The target is a chitin-binding type-2 domain-containing protein from hard ticks (Ixodidae). Its site is a patch of strands and neighbouring loops, rich in aromatic side chains and offering backbone groups for hydrogen bonds.

Target sequence: MLLYATLIFVGLLGLEPAQGVGNCPRRWGMYADEANCGKFYNCVDGKSFPFDCPEGLAYNERRGVCDWPDLVERCDAEAYLGFQCPEPTAYELQDFVNPPYAHPRDCAKHFVCVSTYYGKRLPRLLSCDEGTVFNPSTRTCDEPVNVPGCENYYGAQENPFNKGQTLRRQGR

Starting design, a 63-residue minibinder: GRLLKEAEEAFDAIMAEYGGSKNPSMQAFLAEAKKLLDKAKKLSEEDQKEYIRVVKMMLRAYQ

Structure prediction before any mutation:
Amino acid sequence: MLLYATLIFVGLLGLEPAQGVGNCPRRWGMYADEANCGKFYNCVDGKSFPFDCPEGLAYNERRGVCDWPDLVERCDAEAYLGFQCPEPTAYELQDFVNPPYAHPRDCAKHFVCVSTYYGKRLPRLLSCDEGTVFNPSTRTCDEPVNVPGCENYYGAQENPFNKGQTLRRQGR
Amino acid sequence: GRLLKEAEEAFDAIMAEYGGSKNPSMQAFLAEAKKLLDKAKKLSEEDQKEYIRVVKMMLRAYQ
């Protein structure tokens, strides 16, 4: 006659913590957010803490880095960045191997388009160096004074400094 | 030990590069990494291993 069942407790002791508290699949690690490519969360002893990748990057869980969205398997780079790469015209290709495109809402941002292994061109978001903005006429980063509509991007500089004008003001 | 020292050196390098960033998310991330490193320093060598591993993963995410 079997008097008791002690089998029940042995098989469960090591497995229940695997789900973690909140969104932690394991107690320790970093995991991509399922809804937003640019978000990830850090799990510290089963507690999740949300973080964002730098603007325009997506968390590549396989590599453990914020990476280009086109390299992140479950990230729709076009939807995430809000930009679809056009086919370059023959005219554009006279001056550019791969023409960059102005960001529609940020003077200091632009897109470059990269070819995937399956032939589609996907966007990557880039920033001009601090102090410069994207000039859509030259398709380069340039001084704000040279880019209509972006002259005051870095603040209310009415551009009081003119080339050689400092000497004129000072020396007369 | 060695693992903690390596993580502290990696943090110092990232702080030198990104510590002046005006991005609020970057500043929050650096603060969290610092907090976890400081906690690890107060733990035994066994108990600090997972904290160090996670900090190294965090610092790698922005490289």

Every structure and outcome here is a computed view of the interface, with nothing measured at the bench.

At the start, binder helix 2 lies against target Phe40, Val44 and Phe51, while helix 3 stretches from target Trp28 past Met30 to Cys66. Each trial edits the best design so far.

Trial 1 changes binder tyrosine 62 to phenylalanine, and the predicted binding verdict is unfavorable. In the loop after helix 3, the tyrosine rests against target Phe40 and Pro54 and hydrogen-bonds to the Asp52 backbone. The variant has no reliable placement on the target. Since phenylalanine lacks only the hydroxyl, that hydrogen bond probably helps anchor this end of the binder.

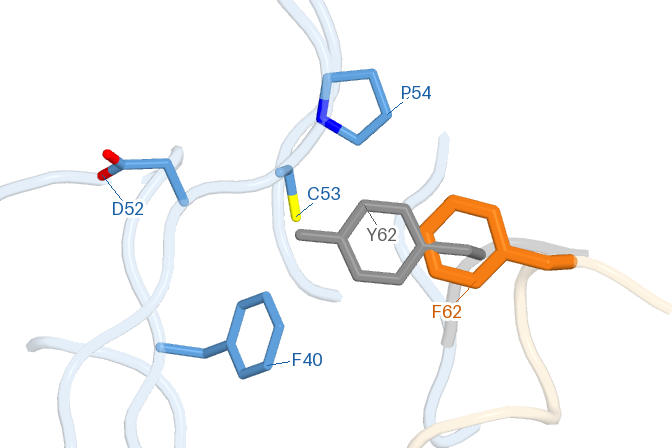
Tyrosine 62 to phenylalanine is overlaid on the earlier pose, with the old side chain gray, the new one orange, and target Phe40, Asp52, Cys53 and Pro54 blue. These views use one predicted model apiece and draw its polar contacts as dashes; a bond that most other predictions lack is treated as absent in the text.

In trial 2, the leucine 43 to methionine variant underperforms the best design so far in modelled binding. This binder loop residue has no lasting contact with the target, yet the variant cannot be placed with confidence. The contacts do not explain the loss.

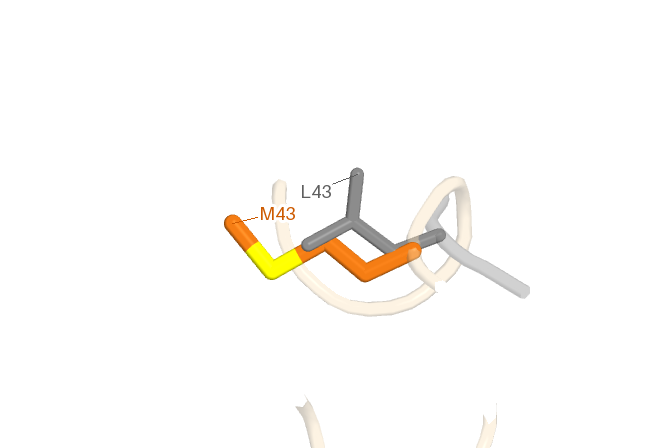
Leucine 43 to methionine is overlaid on the earlier pose, with no target residue near enough to draw.

What alanine 61 to valine produces in trial 3 is tighter predicted binding, and the edit is kept. At the end of binder helix 3, alanine offers only a backbone hydrogen bond to the backbone of target Cys66. Valine preserves it and also nestles against target Met30, Phe40 and Cys66. Its extra methyl groups seem to fill a hydrophobic space, outweighing the contacts lost between binder Met58 and target Phe51 and between binder Tyr62 and target Phe40.

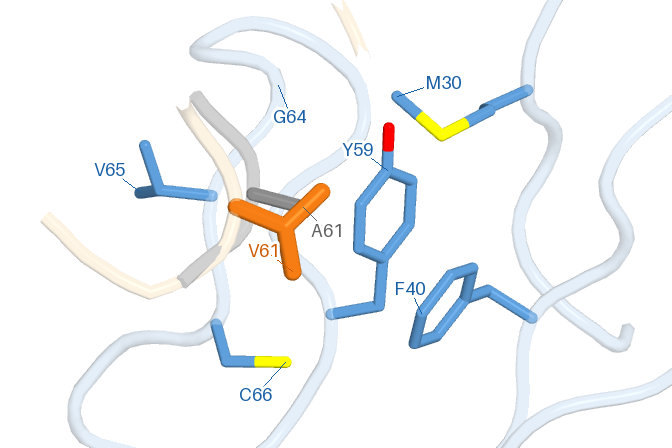
Alanine 61 to valine is shown with target Met30, Phe40, Tyr59, Val65 and Cys66.

Trial 4 combines alanine 28 to proline, phenylalanine 29 to methionine and leucine 36 to isoleucine, all in binder helix 2. The computed binding verdict is favorable, and all three carry forward. Proline sits against target Phe51, which alanine only grazed. Methionine keeps the old ring's contacts with target Phe40 and Phe51, while isoleucine merely brushes target Asn42 and Val44, where leucine packed against Val44. Elsewhere, binder Ser25, Glu32 and Val61 gain contacts with target Pro54, Phe49 and Tyr59, respectively. This trial cannot credit any single edit.

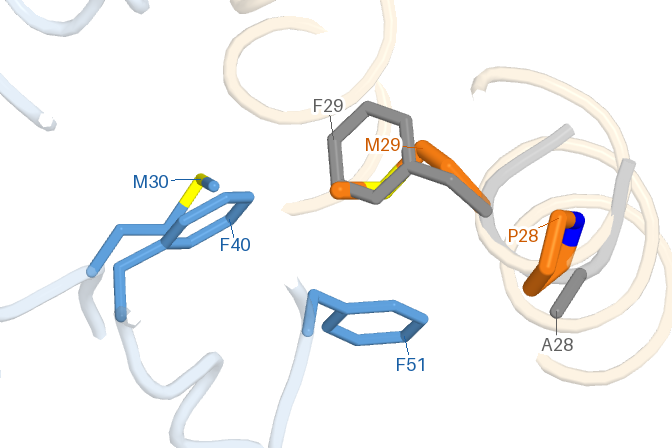
Phenylalanine 29 to methionine and alanine 28 to proline appear beside target Met30, Phe40 and Phe51.

In trial 5, the proline 28 to alanine variant roughly parallels the best design so far in predicted binding, so proline stays. Alanine now reaches target Phe51 too. Binder Ser25 trades target Pro54 for a hydrogen bond to the Asp52 backbone, and binder Val61 loses target Val65. Proline thus looks dispensable, suggesting that the previous gain owes more to position 29, position 36 or both.

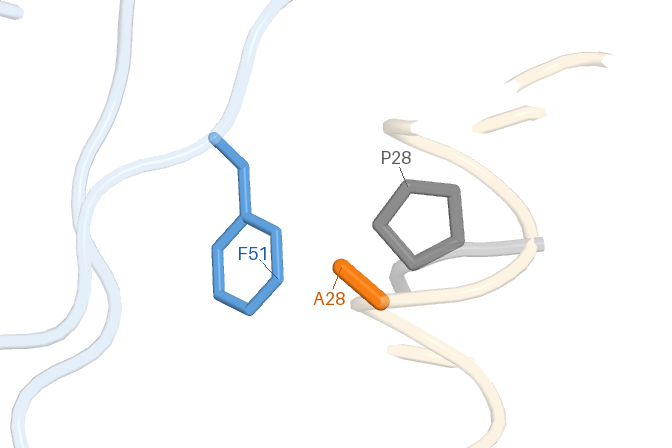
Proline 28 to alanine is shown next to target Phe51.

Trial 6 makes glutamate 32 to phenylalanine, glutamate 50 to lysine and tyrosine 51 to phenylalanine, which together produce far weaker predicted binding. Beforehand, binder Glu32 in helix 2 lies against target Phe49 and Phe51. In helix 3, binder Glu50 meets target Trp28, and binder Tyr51 meets target Trp28 and Val44. Afterwards no dependable pose emerges. Added bulk or lost negative charge could be responsible, but the edits cannot be separated here.

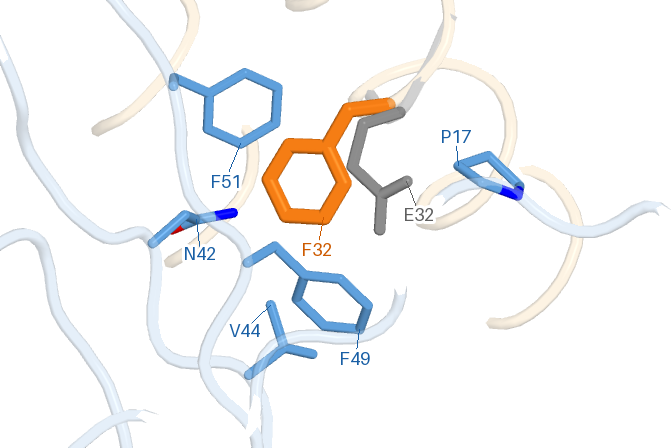
Glutamate 32 to phenylalanine is overlaid on the earlier pose near target Asn42, Val44, Phe49 and Phe51.

Looking at methionine 29 to tyrosine in trial 7, the predicted binding verdict is strongly unfavorable. The helix 2 methionine lies against target Phe40 and Phe51, whereas the tyrosine variant finds no convincing fit. Phenylalanine was accommodated here in earlier designs, so the likelier problem is the hydroxyl, which adds length and polarity against a nonpolar surface.

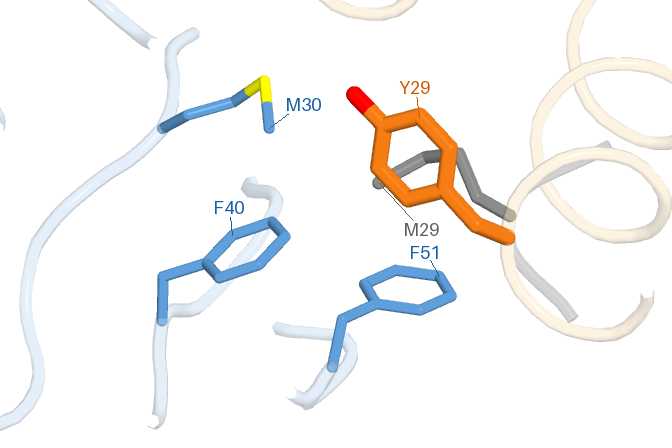
Methionine 29 to tyrosine is overlaid on the earlier pose with target Met30, Phe40 and Phe51.

In trial 8, the methionine 57 to leucine variant falls short of the best design so far in computed binding. From binder helix 3, methionine covers target Gly29 and Met30, but leucine touches only Met30. Glycine leaves a shallow surface, which a long, unbranched side chain may follow more easily.

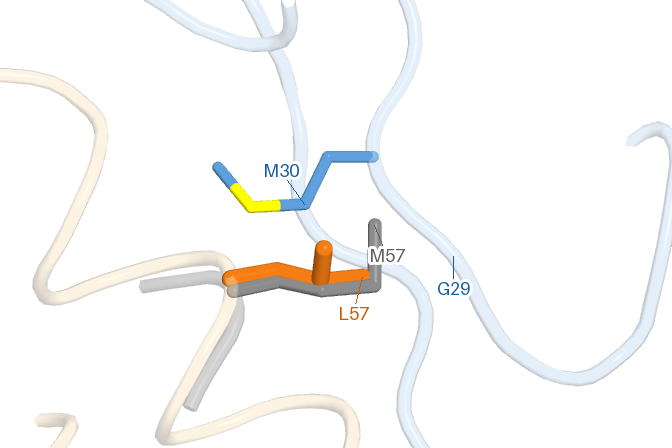
Methionine 57 to leucine is shown against target Gly29 and Met30.

What tyrosine 51 to histidine produces in trial 9 is weaker modelled binding. The binder's tyrosine spans target Trp28 and Val44, and histidine retains only Trp28. A smaller, more polar ring is probably a poorer partner for this hydrophobic patch.

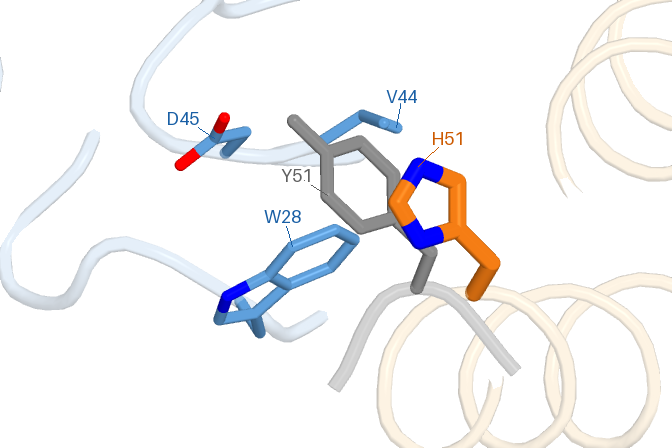
Tyrosine 51 to histidine appears with target Trp28, Val44 and Asp45.

Trial 10 brings proline 28 to tyrosine, glutamate 32 to lysine and tyrosine 62 to leucine, and the predicted binding verdict is strongly unfavorable. The original residues contact target Phe49 and Phe51 from helix 2, and target Phe40, Asp52 and Pro54 from the terminal loop. The variant's position is uncertain. Losing the Tyr62 hydroxyl again may contribute, though the added ring and reversed charge could also matter.

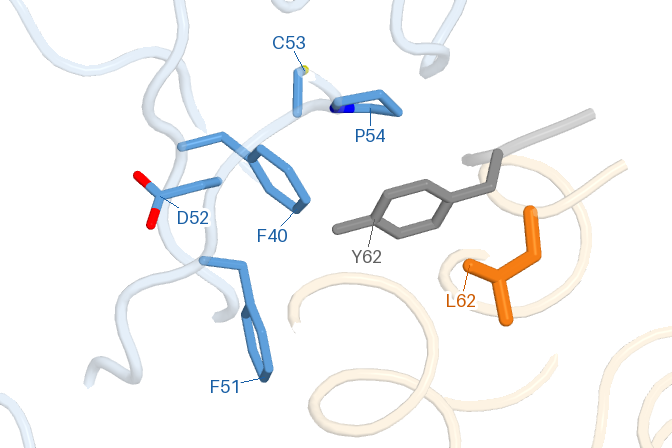
Tyrosine 62 to leucine is overlaid on the earlier pose near target Phe40, Phe51, Asp52 and Pro54.

In trial 11, the methionine 57 to tyrosine variant trails the best design so far by a wide margin in predicted binding. Methionine's fit over target Gly29 and Met30 gives way to an unresolved pose. Taken with the leucine result, this suggests that a slim, flexible side chain suits the spot better than a branched or bulky one.

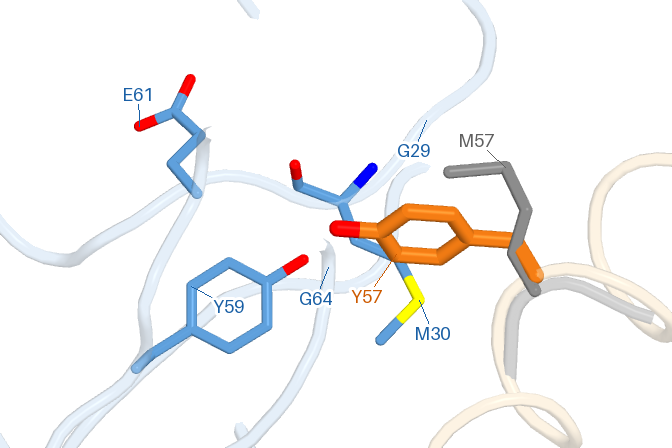
Methionine 57 to tyrosine is overlaid on the earlier pose with target Gly29, Met30, Tyr59 and Gly64.

Lysine 35 to valine, in trial 12, leaves expected binding essentially unaltered and is not adopted. Neither side chain keeps in touch with the target from this helix 2 position, which plausibly explains the indifference.

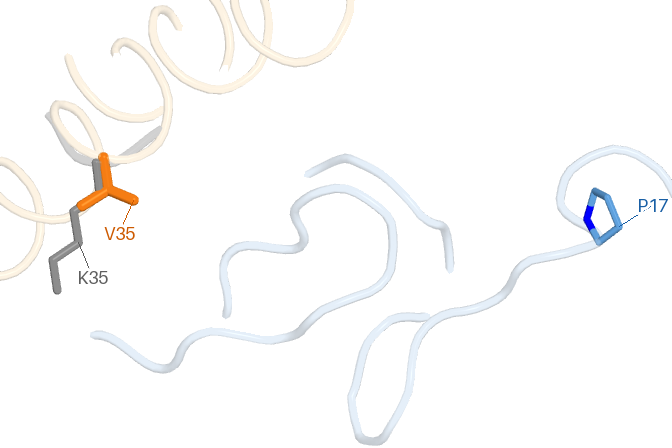
Lysine 35 to valine is shown with target Pro17.

For glutamate 32 to leucine, methionine 58 to valine and arginine 60 to serine in trial 13, the computed binding verdict is strongly unfavorable. Before the edits, binder Glu32 leans on target Phe49 and Phe51, binder Met58 touches target Asn42, and binder Arg60 hydrogen-bonds to the target's Arg63 backbone. The variant yields no trustworthy complex. The shorter helix 3 side chains may fail to reach their partners, but no one edit can be blamed.

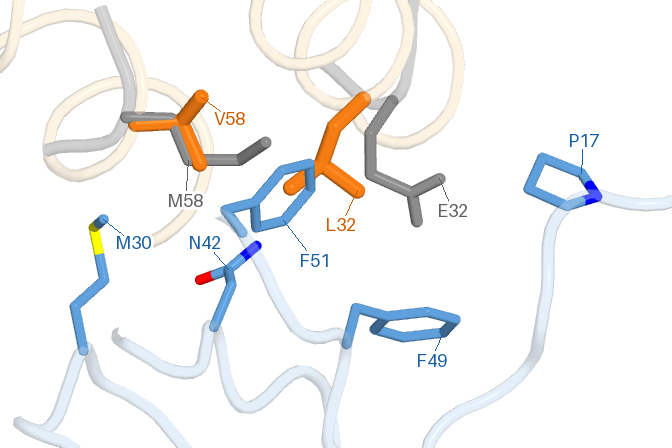
Glutamate 32 to leucine and methionine 58 to valine are overlaid on the earlier pose near target Met30, Asn42, Phe49 and Phe51.

In trial 14, the tyrosine 51 to phenylalanine variant far outperforms the best design so far in predicted binding and replaces it. The binder's ring stays on target Trp28 but leaves Val44, and the pose shifts. Binder Asn23 now meets target Phe51, and binder Ser25 moves from target Pro54 to Pro50, touching it and hydrogen-bonding to its backbone. Binder Pro28 and Glu32 both leave target Phe51.

Removing the hydroxyl may spare the cost of burying a polar group and let the helices settle differently. The same edit was part of trial 6, so that loss probably arose from its companions or from the combination.

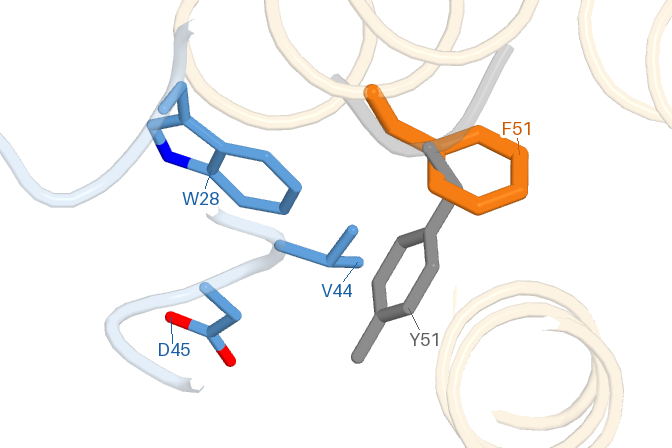
Tyrosine 51 to phenylalanine appears with target Trp28, Val44 and Asp45.

What valine 61 to isoleucine produces in trial 15 is weaker predicted binding. Isoleucine keeps valine's contacts with target Phe40, Tyr59 and Val65 and the backbone bond to Cys66, but loses Met30. Binder Arg53 also loses its hydrogen bond to the target's Trp28 backbone, and binder Met58 loses target Asn42. Where alanine seems to underfill this space, isoleucine may overfill it and nudge helix 3.

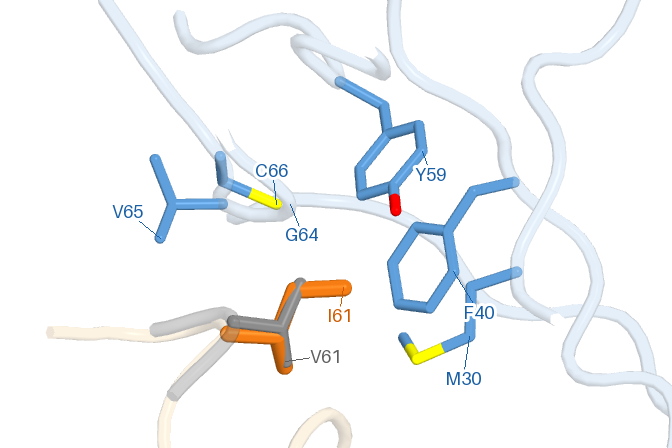
Valine 61 to isoleucine is shown with target Met30, Phe40, Tyr59, Val65 and Cys66.

Trial 16 joins phenylalanine 51 to tyrosine, arginine 53 to asparagine and methionine 58 to isoleucine in helix 3, and the modelled binding verdict is strongly unfavorable. Binder Phe51 and Arg53 had engaged target Trp28, while binder Met58 sat among target Met30, Phe40, Asn42 and Phe51. No clear arrangement survives. Restoring tyrosine undoes a large gain and may account for much of the loss, so the cost of the other edits is unknown.

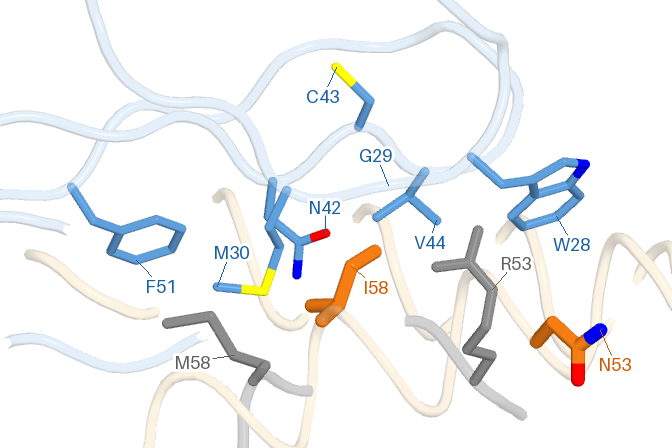
Methionine 58 to isoleucine and arginine 53 to asparagine are overlaid on the earlier pose with target Trp28, Met30, Asn42 and Phe51.

In trial 17, the variant with proline 28 to phenylalanine, glutamate 32 to tyrosine and glutamate 50 to tyrosine greatly underperforms the best design so far in predicted binding. Beforehand, binder Pro28 and Glu32 lie against target Phe49, Glu32 forms a salt bridge with target Lys47, and binder Glu50 flanks target Trp28. The variant cannot be positioned reliably. The new rings may crowd the interface, and tyrosine cannot supply the salt bridge.

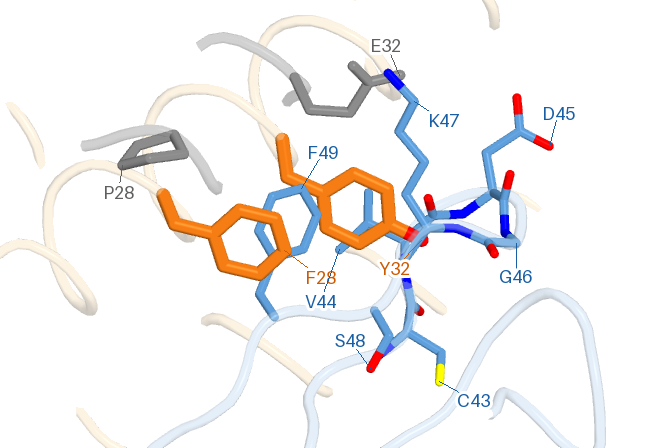
Glutamate 32 to tyrosine and proline 28 to phenylalanine are overlaid on the earlier pose near target Val44, Lys47 and Phe49.

Lysine 22 to threonine, in trial 18, produces little change in computed binding, and lysine stays. This binder loop position makes no persistent target contact with either residue, so there is apparently little to gain or lose.

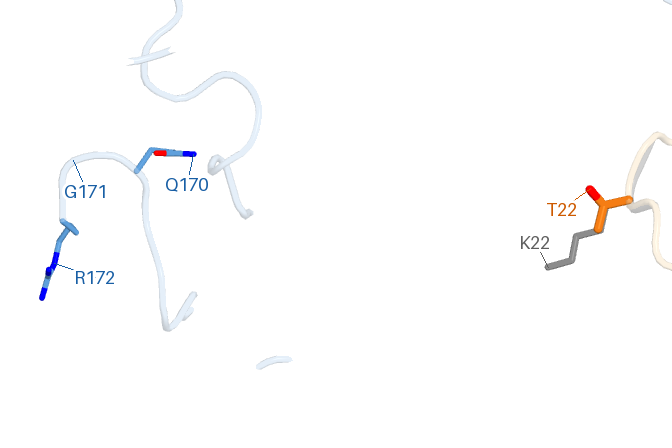
Lysine 22 to threonine is shown with target Gln170, Gly171 and Arg172.

Looking at binder phenylalanine 51 to methionine in trial 19, the predicted binding verdict is strongly unfavorable. Methionine still touches target Trp28, but binder Asp47 no longer packs against that residue and binder Arg53 loses its hydrogen bond to the Trp28 backbone. Hydrophobicity alone seems insufficient: a flat, rigid ring may hold the tryptophan where its other partners can reach it.

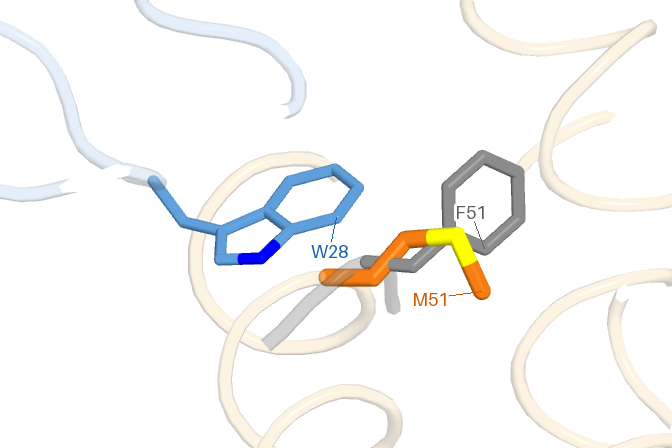
Phenylalanine 51 to methionine is shown beside target Trp28.

The best design overall comes from trial 14 and is predicted to bind far better than the start, with a confidently modelled interface. It carries alanine 28 to proline, phenylalanine 29 to methionine, leucine 36 to isoleucine, tyrosine 51 to phenylalanine and alanine 61 to valine.

Final sequence: GRLLKEAEEAFDAIMAEYGGSKNPSMQPMLAEAKKILDKAKKLSEEDQKEFIRVVKMMLRVYQ

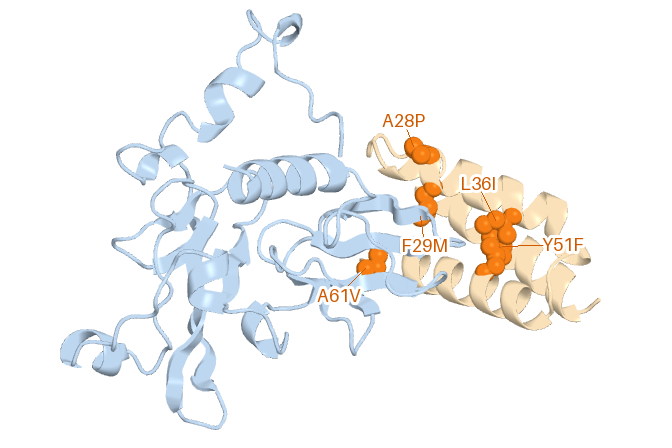
The whole final complex shows the target in pale blue, the binder in pale orange and the side chains that differ from the start as orange spheres.

Against target Trp28, the predictions favor a nonpolar aromatic ring at binder position 51, where phenylalanine beats tyrosine, histidine and methionine. Binder Ile36, Asp47, Glu50, Arg53 and Val54 surround the same tryptophan, and Asp47 also pairs with target Arg27. Around target Met30 and Phe40, they favor close size matching in the binder: flexible methionine at 57 and valine at 61, followed by tyrosine at 62 to hydrogen-bond with the target's Asp52 backbone.

On the target's Phe49 and Phe51 side, the favored binder has methionine at 29, serine at 25 for a hydrogen bond to the target backbone, and glutamate at 32 beside target Lys47. Binder Glu32, Glu50 and the central Met58 look worth preserving, although they were changed only in combinations. The predictions argue against tyrosine at binder positions 29 or 57, isoleucine at 61, and replacing several interface residues with large rings at once. They also treat each hydroxyl according to its surroundings, favoring its removal at position 51 and its retention at 62, where it has a backbone partner.